A site that mixes charged side chains with hydrophobic ones poses a chemical problem: a binder has to cover the nonpolar patches without burying a charge that has no partner. Here the site lies on a helix-turn-helix transcriptional regulator from Vibrio, and the binder is a nanobody. All structures and effects on binding described here are computed, not measured.

Target: MLVNQNPKGGFGYLFPELTEKQYFVLMHFSNGTAIQQIANMSGVSEPAIRKQMDAIRTKYDCASSSDLRSIYISRTNTAIGEAIFHLMPIK

Starting nanobody: QVQLVESGGGLVQPGGRLRLSCAASGFTSRILYMQWYRQSPGTERELVAAINSSGSSIDYGDSVKGRFTISRDNAKTTVYLEMNSLKPEDTATYYCSATTVFAPYWGRGTQVTVSS

A model of the two together, with the target as the first chain:
Amino acid sequence: MLVNQNPKGGFGYLFPELTEKQYFVLMHFSNGTAIQQIANMSGVSEPAIRKQMDAIRTKYDCASSSDLRSIYISRTNTAIGEAIFHLMPIK
Amino acid sequence: QVQLVESGGGLVQPGGRLRLSCAASGFTSRILYMQWYRQSPGTERELVAAINSSGSSIDYGDSVKGRFTISRDNAKTTVYLEMNSLKPEDTATYYCSATTVFAPYWGRGTQVTVSS
């Protein structure tokens, strides 16, 4: 695996609307990885990464890239919170 | 309570048509994206059609382009899948999916069988 240990991996199951490439880009972007570095990790150009970002923005009707981070963080944090709640001894 | 309820599946002859519906209810957050998937035993899940909230992004799987049409009713958060020129290879369980900012949601699926 040149860029990714799994096709989606991680929180990919939370993003059925995204392709493998779109999830990879969103995940790294949302974790603060620069576009240039995402392109290098993927073996593609920066314009190719930006094109993937544009496609994701269109799916979500988002005006900005910061909205994409908000969706990623909100969805993953919700899943984490629910998982932690199920592990709590007090219910 | 959040629910996605598919309806409209059934048995149809090749060349026939069906209309699937997916009714969303109980959502307290805006639905960002709605999709139809299908899966036959022993195969991977396949995208059939998808539509975003504004209708500005509509996607179809290659095997159904030109035969299937996705649409939605904004007032009732219902999406439709018009299936025309049905073929035996369209036989599958069809699942509706909706995603919000917070989570994906899945329906339980409806069976479509195309057979002579």

Numbering is sequential along each chain and follows no antibody scheme. Target residues are identified as such, and all others belong to the binder. Each trial is made from, and compared with, the baseline, the best design so far.

Trial 1, L32M in CDR1 with T100E in CDR3, is predicted to be damaging. Methionine covers target Y60 and I71 as leucine does, and position 100 still bonds to target R75 through its backbone, but the new acid forms no salt bridge. V101 keeps a hydrogen bond to that arginine while losing the backbone-to-backbone pairing, a possible source of the cost.

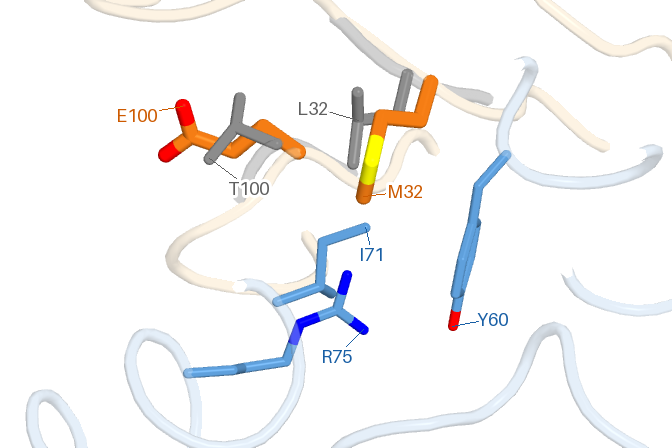
L32M and T100E beside target Y60, I71 and R75, with old side chains gray, new ones orange and target residues blue. Each close-up shows one of several predicted models, with close polar atoms joined by dashes; the discussion ignores those that don't recur across predictions.

Trial 2 combines Y33A, D59E and F102Y and is predicted to be advantageous. In CDR1, alanine keeps the tyrosine's contact with target E17 but leaves target K59. In CDR2, E59 forms a salt bridge with that lysine, which the aspartate only grazed. Y102 in CDR3 rests on target S74, as phenylalanine did, and T99 gains contact with target R75. The charge pair plausibly helps, though no replacement is tested alone. All three enter the baseline.

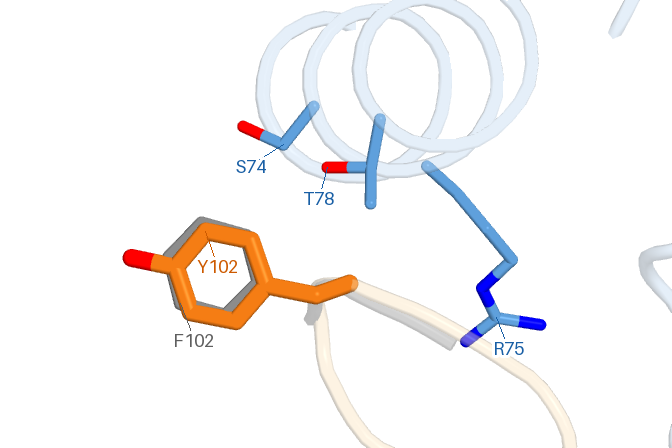
F102Y with target S74, R75 and T78.

In trial 3, A33S and E59D are predicted to be advantageous. Serine stays against target E17, and the restored aspartate now holds the salt bridge to target K59. Since it lacked that bridge in the starting design, removing the bulky Y33 may have eased access to the lysine. The contacts do not explain the gain itself. The baseline now carries S33, D59 and Y102.

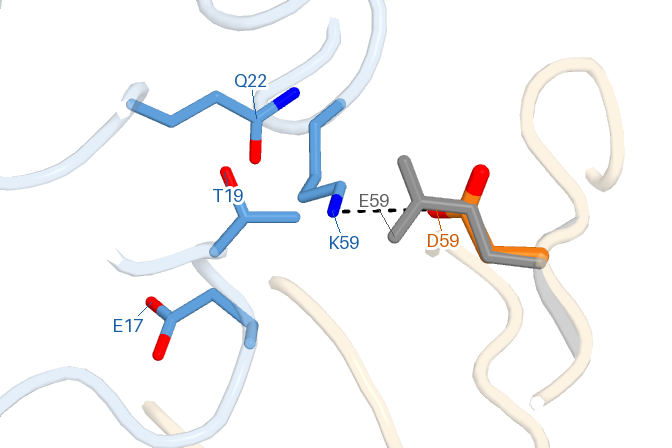
E59D with target E17, T19, Q22 and K59.

Trial 4 pairs Q35S with S57V, and the prediction is damaging. Valine in CDR2 adds target K59 to the serine's contact with target T58. In CDR1, however, S35 appears too short to reach target E17 as glutamine does, and T99 parts from target R75. These losses may outweigh the added packing.

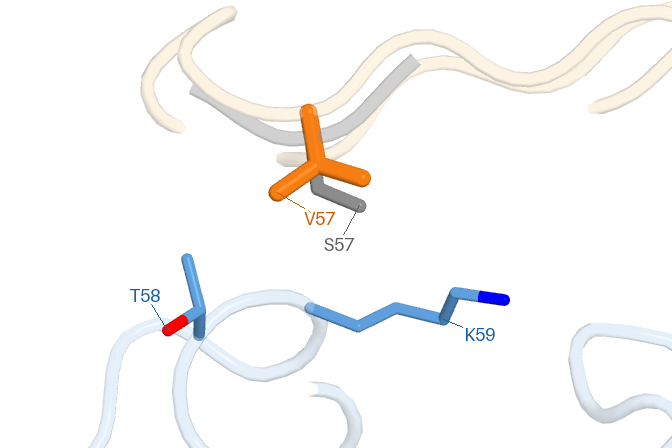
S57V with target T58 and K59.

Q35W, S54Y and T99E, in trial 5, are predicted to be severely damaging. No reliable pose emerges, so only the old contacts offer clues. T99 touches target P16, E17 and R75 and hydrogen-bonds to the glutamate, which an acid would probably repel. Large rings may also crowd the places where Q35 meets target E17 and S54 bonds to target D61.

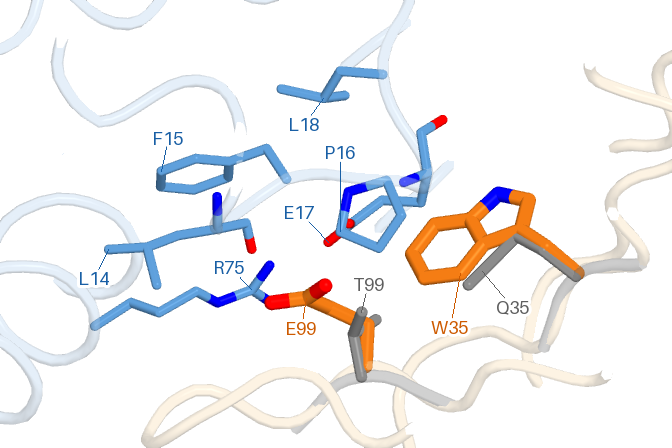
T99E and Q35W, laid onto the earlier pose, with target L14, P16, E17 and R75.

Trial 6 brings L32I and Y102R, predicted to be severely damaging. Isoleucine, branched closer to the backbone than leucine, keeps target Y60 but loses target I71. Arginine only brushes the helix where the baseline's Y102 lies on target S74 and T78, and it puts a positive charge near target R75. V101 also loses its backbone pairing with that residue.

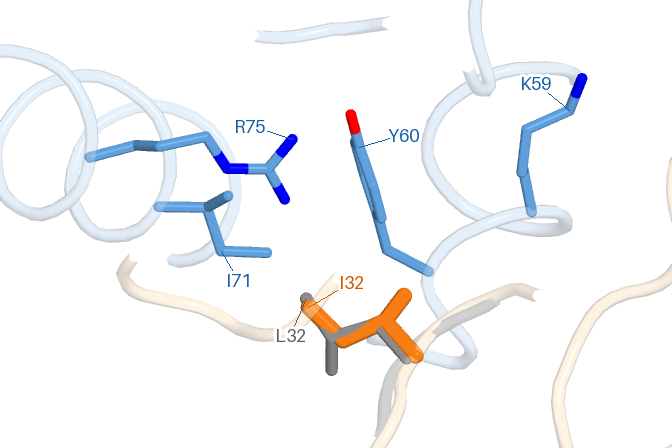
L32I with target K59, Y60, I71 and R75.

For trial 7, with S56R, S57G and D59Q in CDR2, the predicted effect is severely damaging. Arginine, like the serine before it, hardly meets the target, and glycine gives up most of the contact with target T58. Neutral glutamine reduces the salt bridge with target K59 to a hydrogen bond. Farther away, V101 leaves target I71 and Y102 leaves target S74.

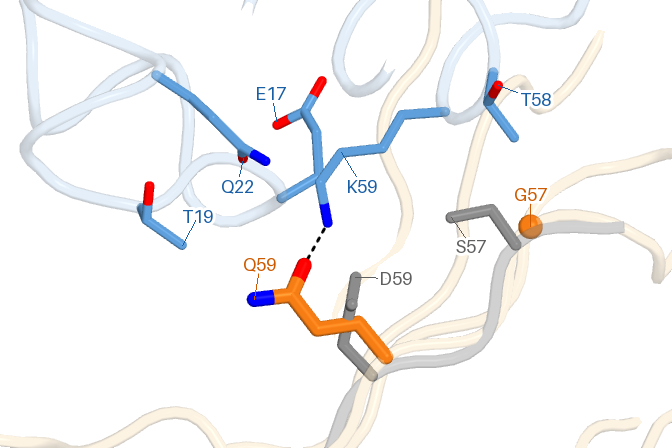
D59Q and S57G with target E17, T58 and K59.

Trial 8 tests L32V, T99Y and V101I, which are predicted to be severely damaging. The binding geometry is left uncertain. In the baseline, L32 and V101 share target I71, so shrinking one and enlarging the other may spoil their fit. Tyrosine may also be too large for the threonine's place among target P16, E17 and R75.

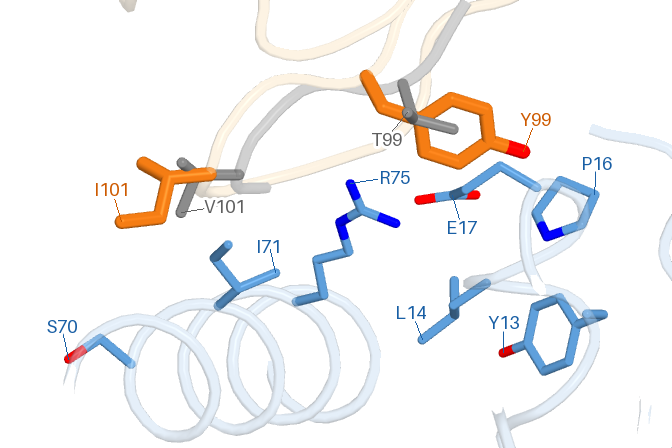
T99Y and V101I with target P16, E17, I71 and R75.

N52S, D59E and T99Q make up trial 9 and are predicted to be severely damaging. The complex cannot be modelled with confidence. Glutamate at 59 has already proved able to pair with target K59, so suspicion falls on the other two. Serine may be too short to link target D61 and the backbone of target T58 as N52 does, and glutamine may be too long to reproduce T99's bond to target E17.

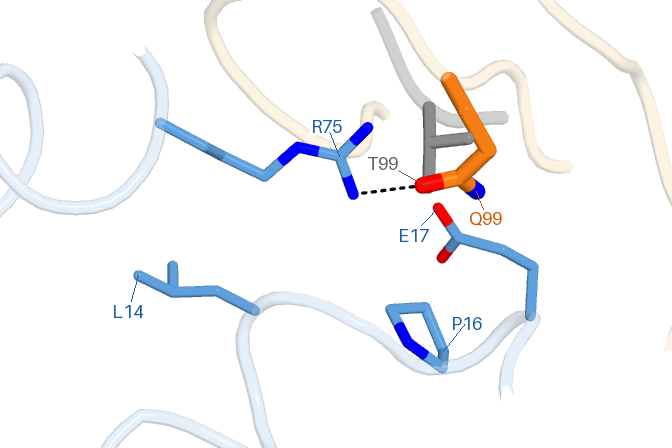
T99Q with target L14, P16, E17 and R75.

In trial 10, S54E, T99H and V101N are predicted to be severely damaging. Without a trustworthy pose, the reasons are conjecture. Glutamate would face another acid, target D61, where serine offers hydrogen bonds. Histidine adds bulk beside target E17, and asparagine puts a polar amide where valine meets the hydrophobic target I71.

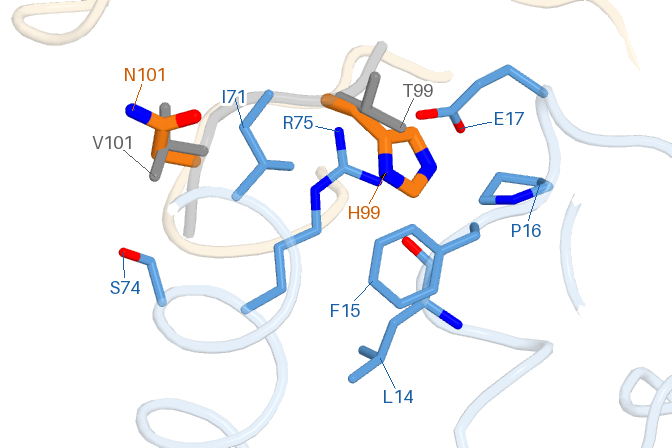
T99H and V101N with target P16, E17, I71 and R75.

Trial 11, Q35N with Y102P, is predicted to be severely damaging. Asparagine still reaches target E17, while proline keeps target T78 but loses target S74. Proline also constrains the backbone, which may be why neighbouring V101 loses its backbone pairing with target R75. T99 comes away from that arginine too.

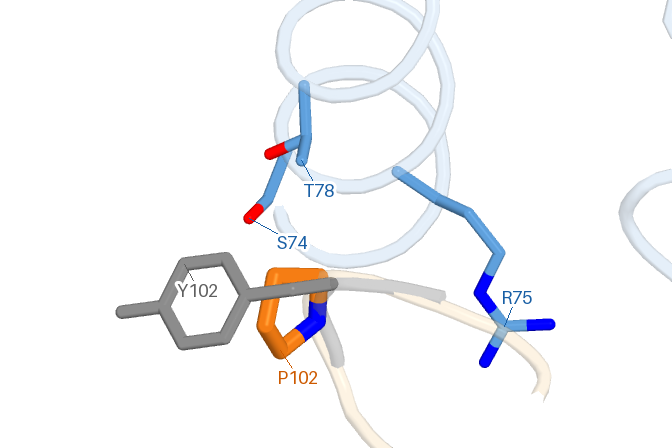
Y102P with target S74, R75 and T78.

The replacements in trial 12 are N52T, S54G and T100K, and the prediction is severely damaging. No dependable placement is found. The first two remove the amide and hydroxyl that bond to target D61 in the baseline. Lysine could in principle keep position 100's backbone bond, but would bring a like charge near target R75.

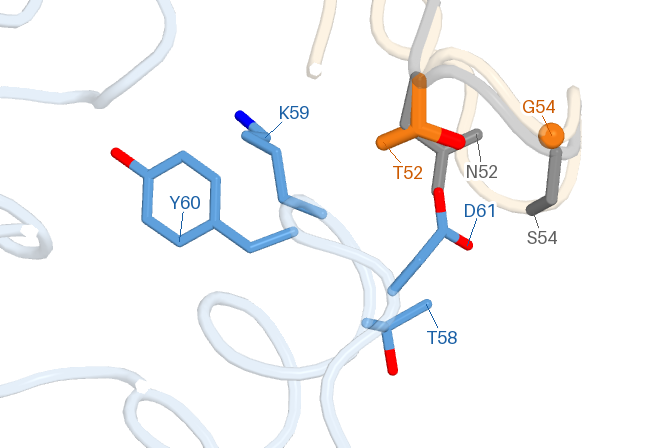
N52T and S54G, laid onto the earlier pose, with target T58, K59, Y60 and D61.

Trial 13 introduces Q35E, N52Q and T99D, together predicted to be severely damaging. The pose is again unresolved. Two neutral neighbours of target E17 become acids, making repulsion a likely contributor. Glutamine keeps the amide of N52, but its extra carbon may misalign the bonds to target T58 and D61.

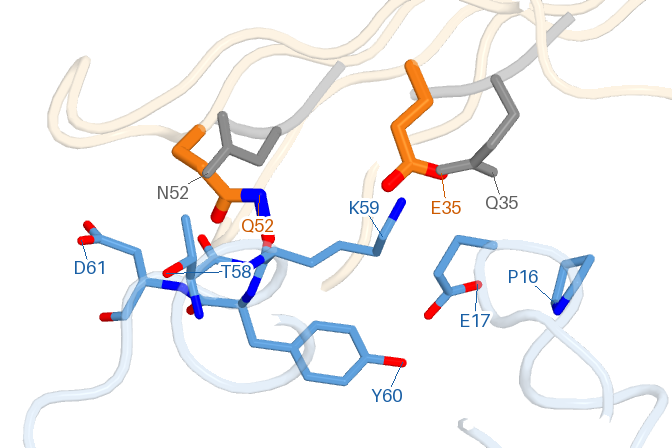
N52Q and Q35E with target P16, E17, T58 and D61.

S57E and D59Q, in trial 14, are predicted to be severely damaging. E57 stays on target T58 and takes over the salt bridge to target K59, while Q59 hydrogen-bonds to the lysine. The contacts look no poorer and do not explain the drop, but they suggest that a charge pair need not keep its value when moved.

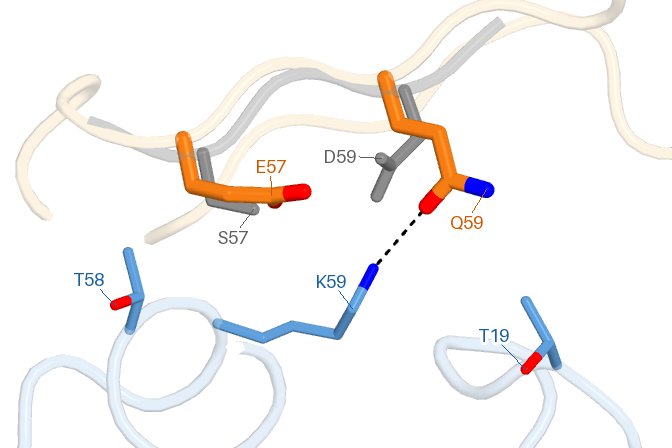
S57E and D59Q with target T19, T58 and K59.

Trial 15 makes T99S and Y102A and is predicted to be severely damaging. Serine preserves the hydrogen bond to target E17 but, lacking threonine's methyl, loses the packing against that residue and target P16 and R75. Alanine scarcely reaches the helix that tyrosine covers, and V101's backbone pairing disappears. Keeping the hydroxyl at 99 does not appear to offset these losses.

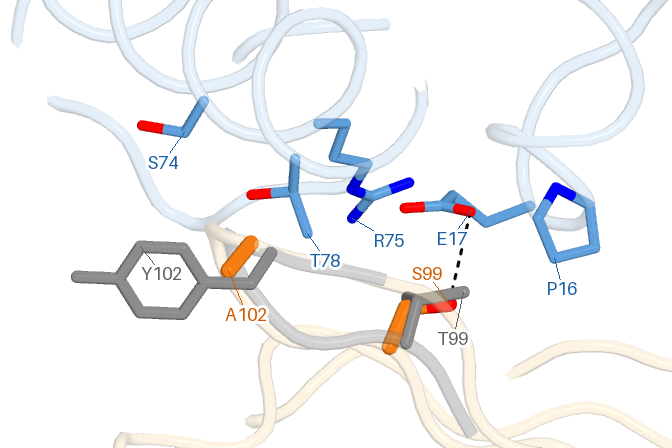
T99S and Y102A with target P16, E17, S74, R75 and T78.

With Y102S and A103G, trial 16 is predicted to be severely damaging. Serine only skims target S74, while G103 gains a backbone hydrogen bond to it. The binder shifts: framework L47 meets target P16 and E17, but S33 and Q35 leave the glutamate, and framework Y37 loses its bond to the proline's backbone. Losing the ring and loosening the loop may both contribute.

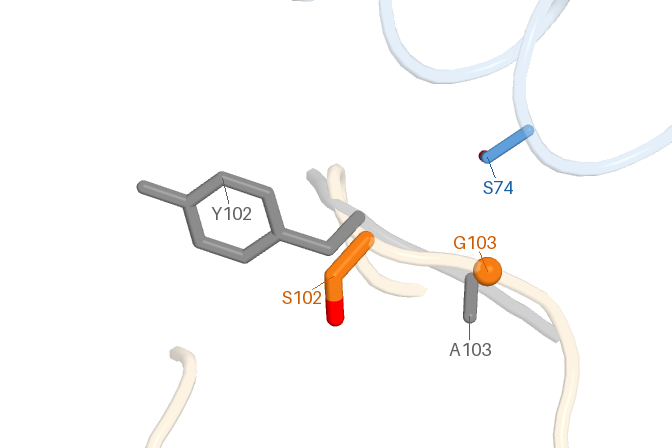
Y102S and A103G with target S74, the old binder laid onto the new pose.

In trial 17, L32G and Y102F are predicted to be damaging. Glycine abandons target Y60 and I71, and V101 loses both the isoleucine and its backbone pairing with target R75, suggesting that L32 supports this hydrophobic cluster. Phenylalanine retains target S74 but not target T78.

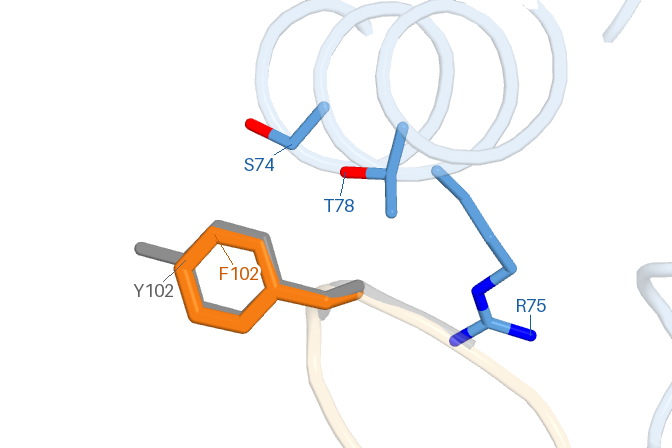
Y102F with target S74, R75 and T78.

Trial 18 joins S57Q to Y102W, with an effect predicted to be damaging. Glutamine trades target T58 for target K59. Tryptophan, despite its larger ring, touches target S74 without also covering target T78, so size alone does not seem to reproduce tyrosine's fit.

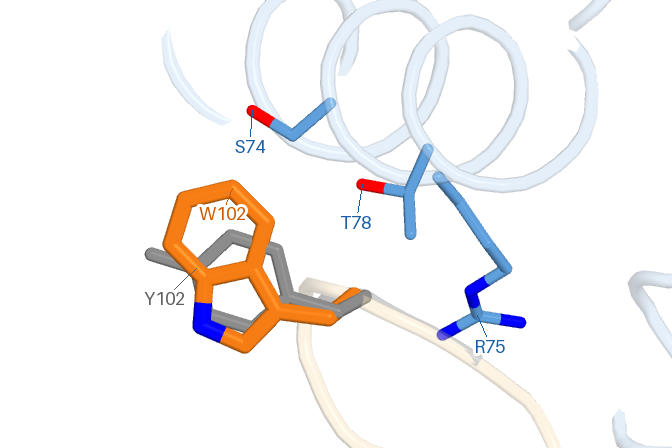
Y102W with target S74, R75 and T78.

Q35Y, T99Y and T100A, in trial 19, are predicted to be severely damaging. Y35 packs against target P16 and E17 and hydrogen-bonds to target E17 and R75, but the binder changes position. Y99 keeps only the arginine, A100 has no lasting contact, and L32 leaves target Y60 and I71. The new bonds apparently do not repay the displacement.

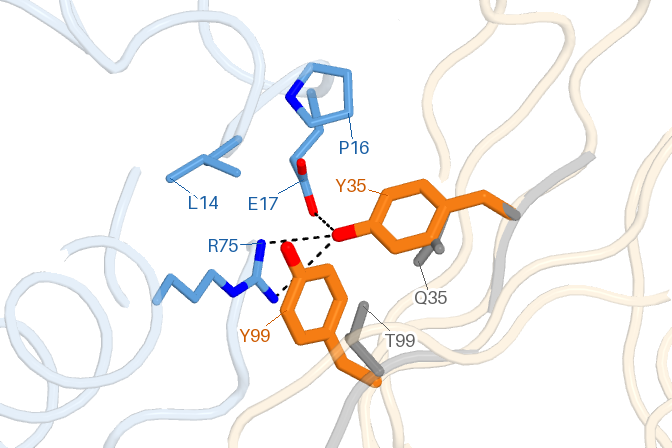
Q35Y and T99Y with target L14, P16, E17 and R75, the old binder laid onto the new pose.

The best design overall comes from trial 3. It differs from the start by Y33S and F102Y, and its interface is predicted with confidence.

Final nanobody: QVQLVESGGGLVQPGGRLRLSCAASGFTSRILSMQWYRQSPGTERELVAAINSSGSSIDYGDSVKGRFTISRDNAKTTVYLEMNSLKPEDTATYYCSATTVYAPYWGRGTQVTVSS

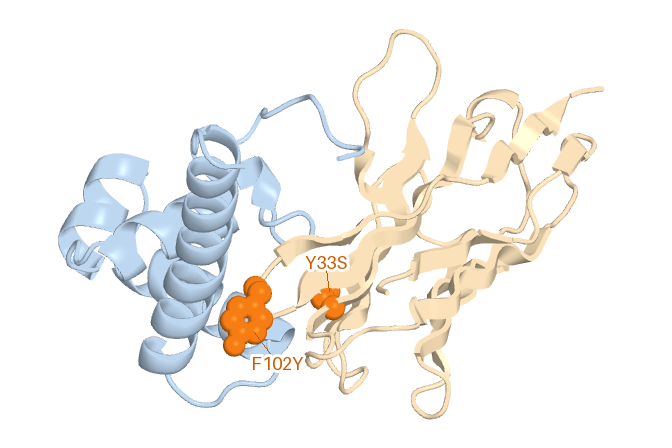
The final complex, with the target pale blue, the binder pale orange and the side chains at 33 and 102 as orange spheres.

The predictions favor compact, neutral polar side chains around the target's acids: S33, Q35 and T99 at target E17, and N52 and S54 at target D61. Every variant that replaces T99 or N52 fares far worse, although always alongside other replacements. Target K59 is best served by an acid at binder position 59, with a small residue at 33 and serine at 57 against target T58.

The nonpolar contacts favor L32 on target Y60 and I71, V101 on target I71 with its backbone paired to target R75, and tyrosine at 102 across target S74 and T78. Y37, P104 and W106 surround target P16 and remain untested. The predictions argue against acids facing target E17 or D61, positive charges near target R75, large rings at 35 or 99, trimming 32 or 102, and neutralizing 59. Since every trial changes several residues, these preferences are inferences from combinations.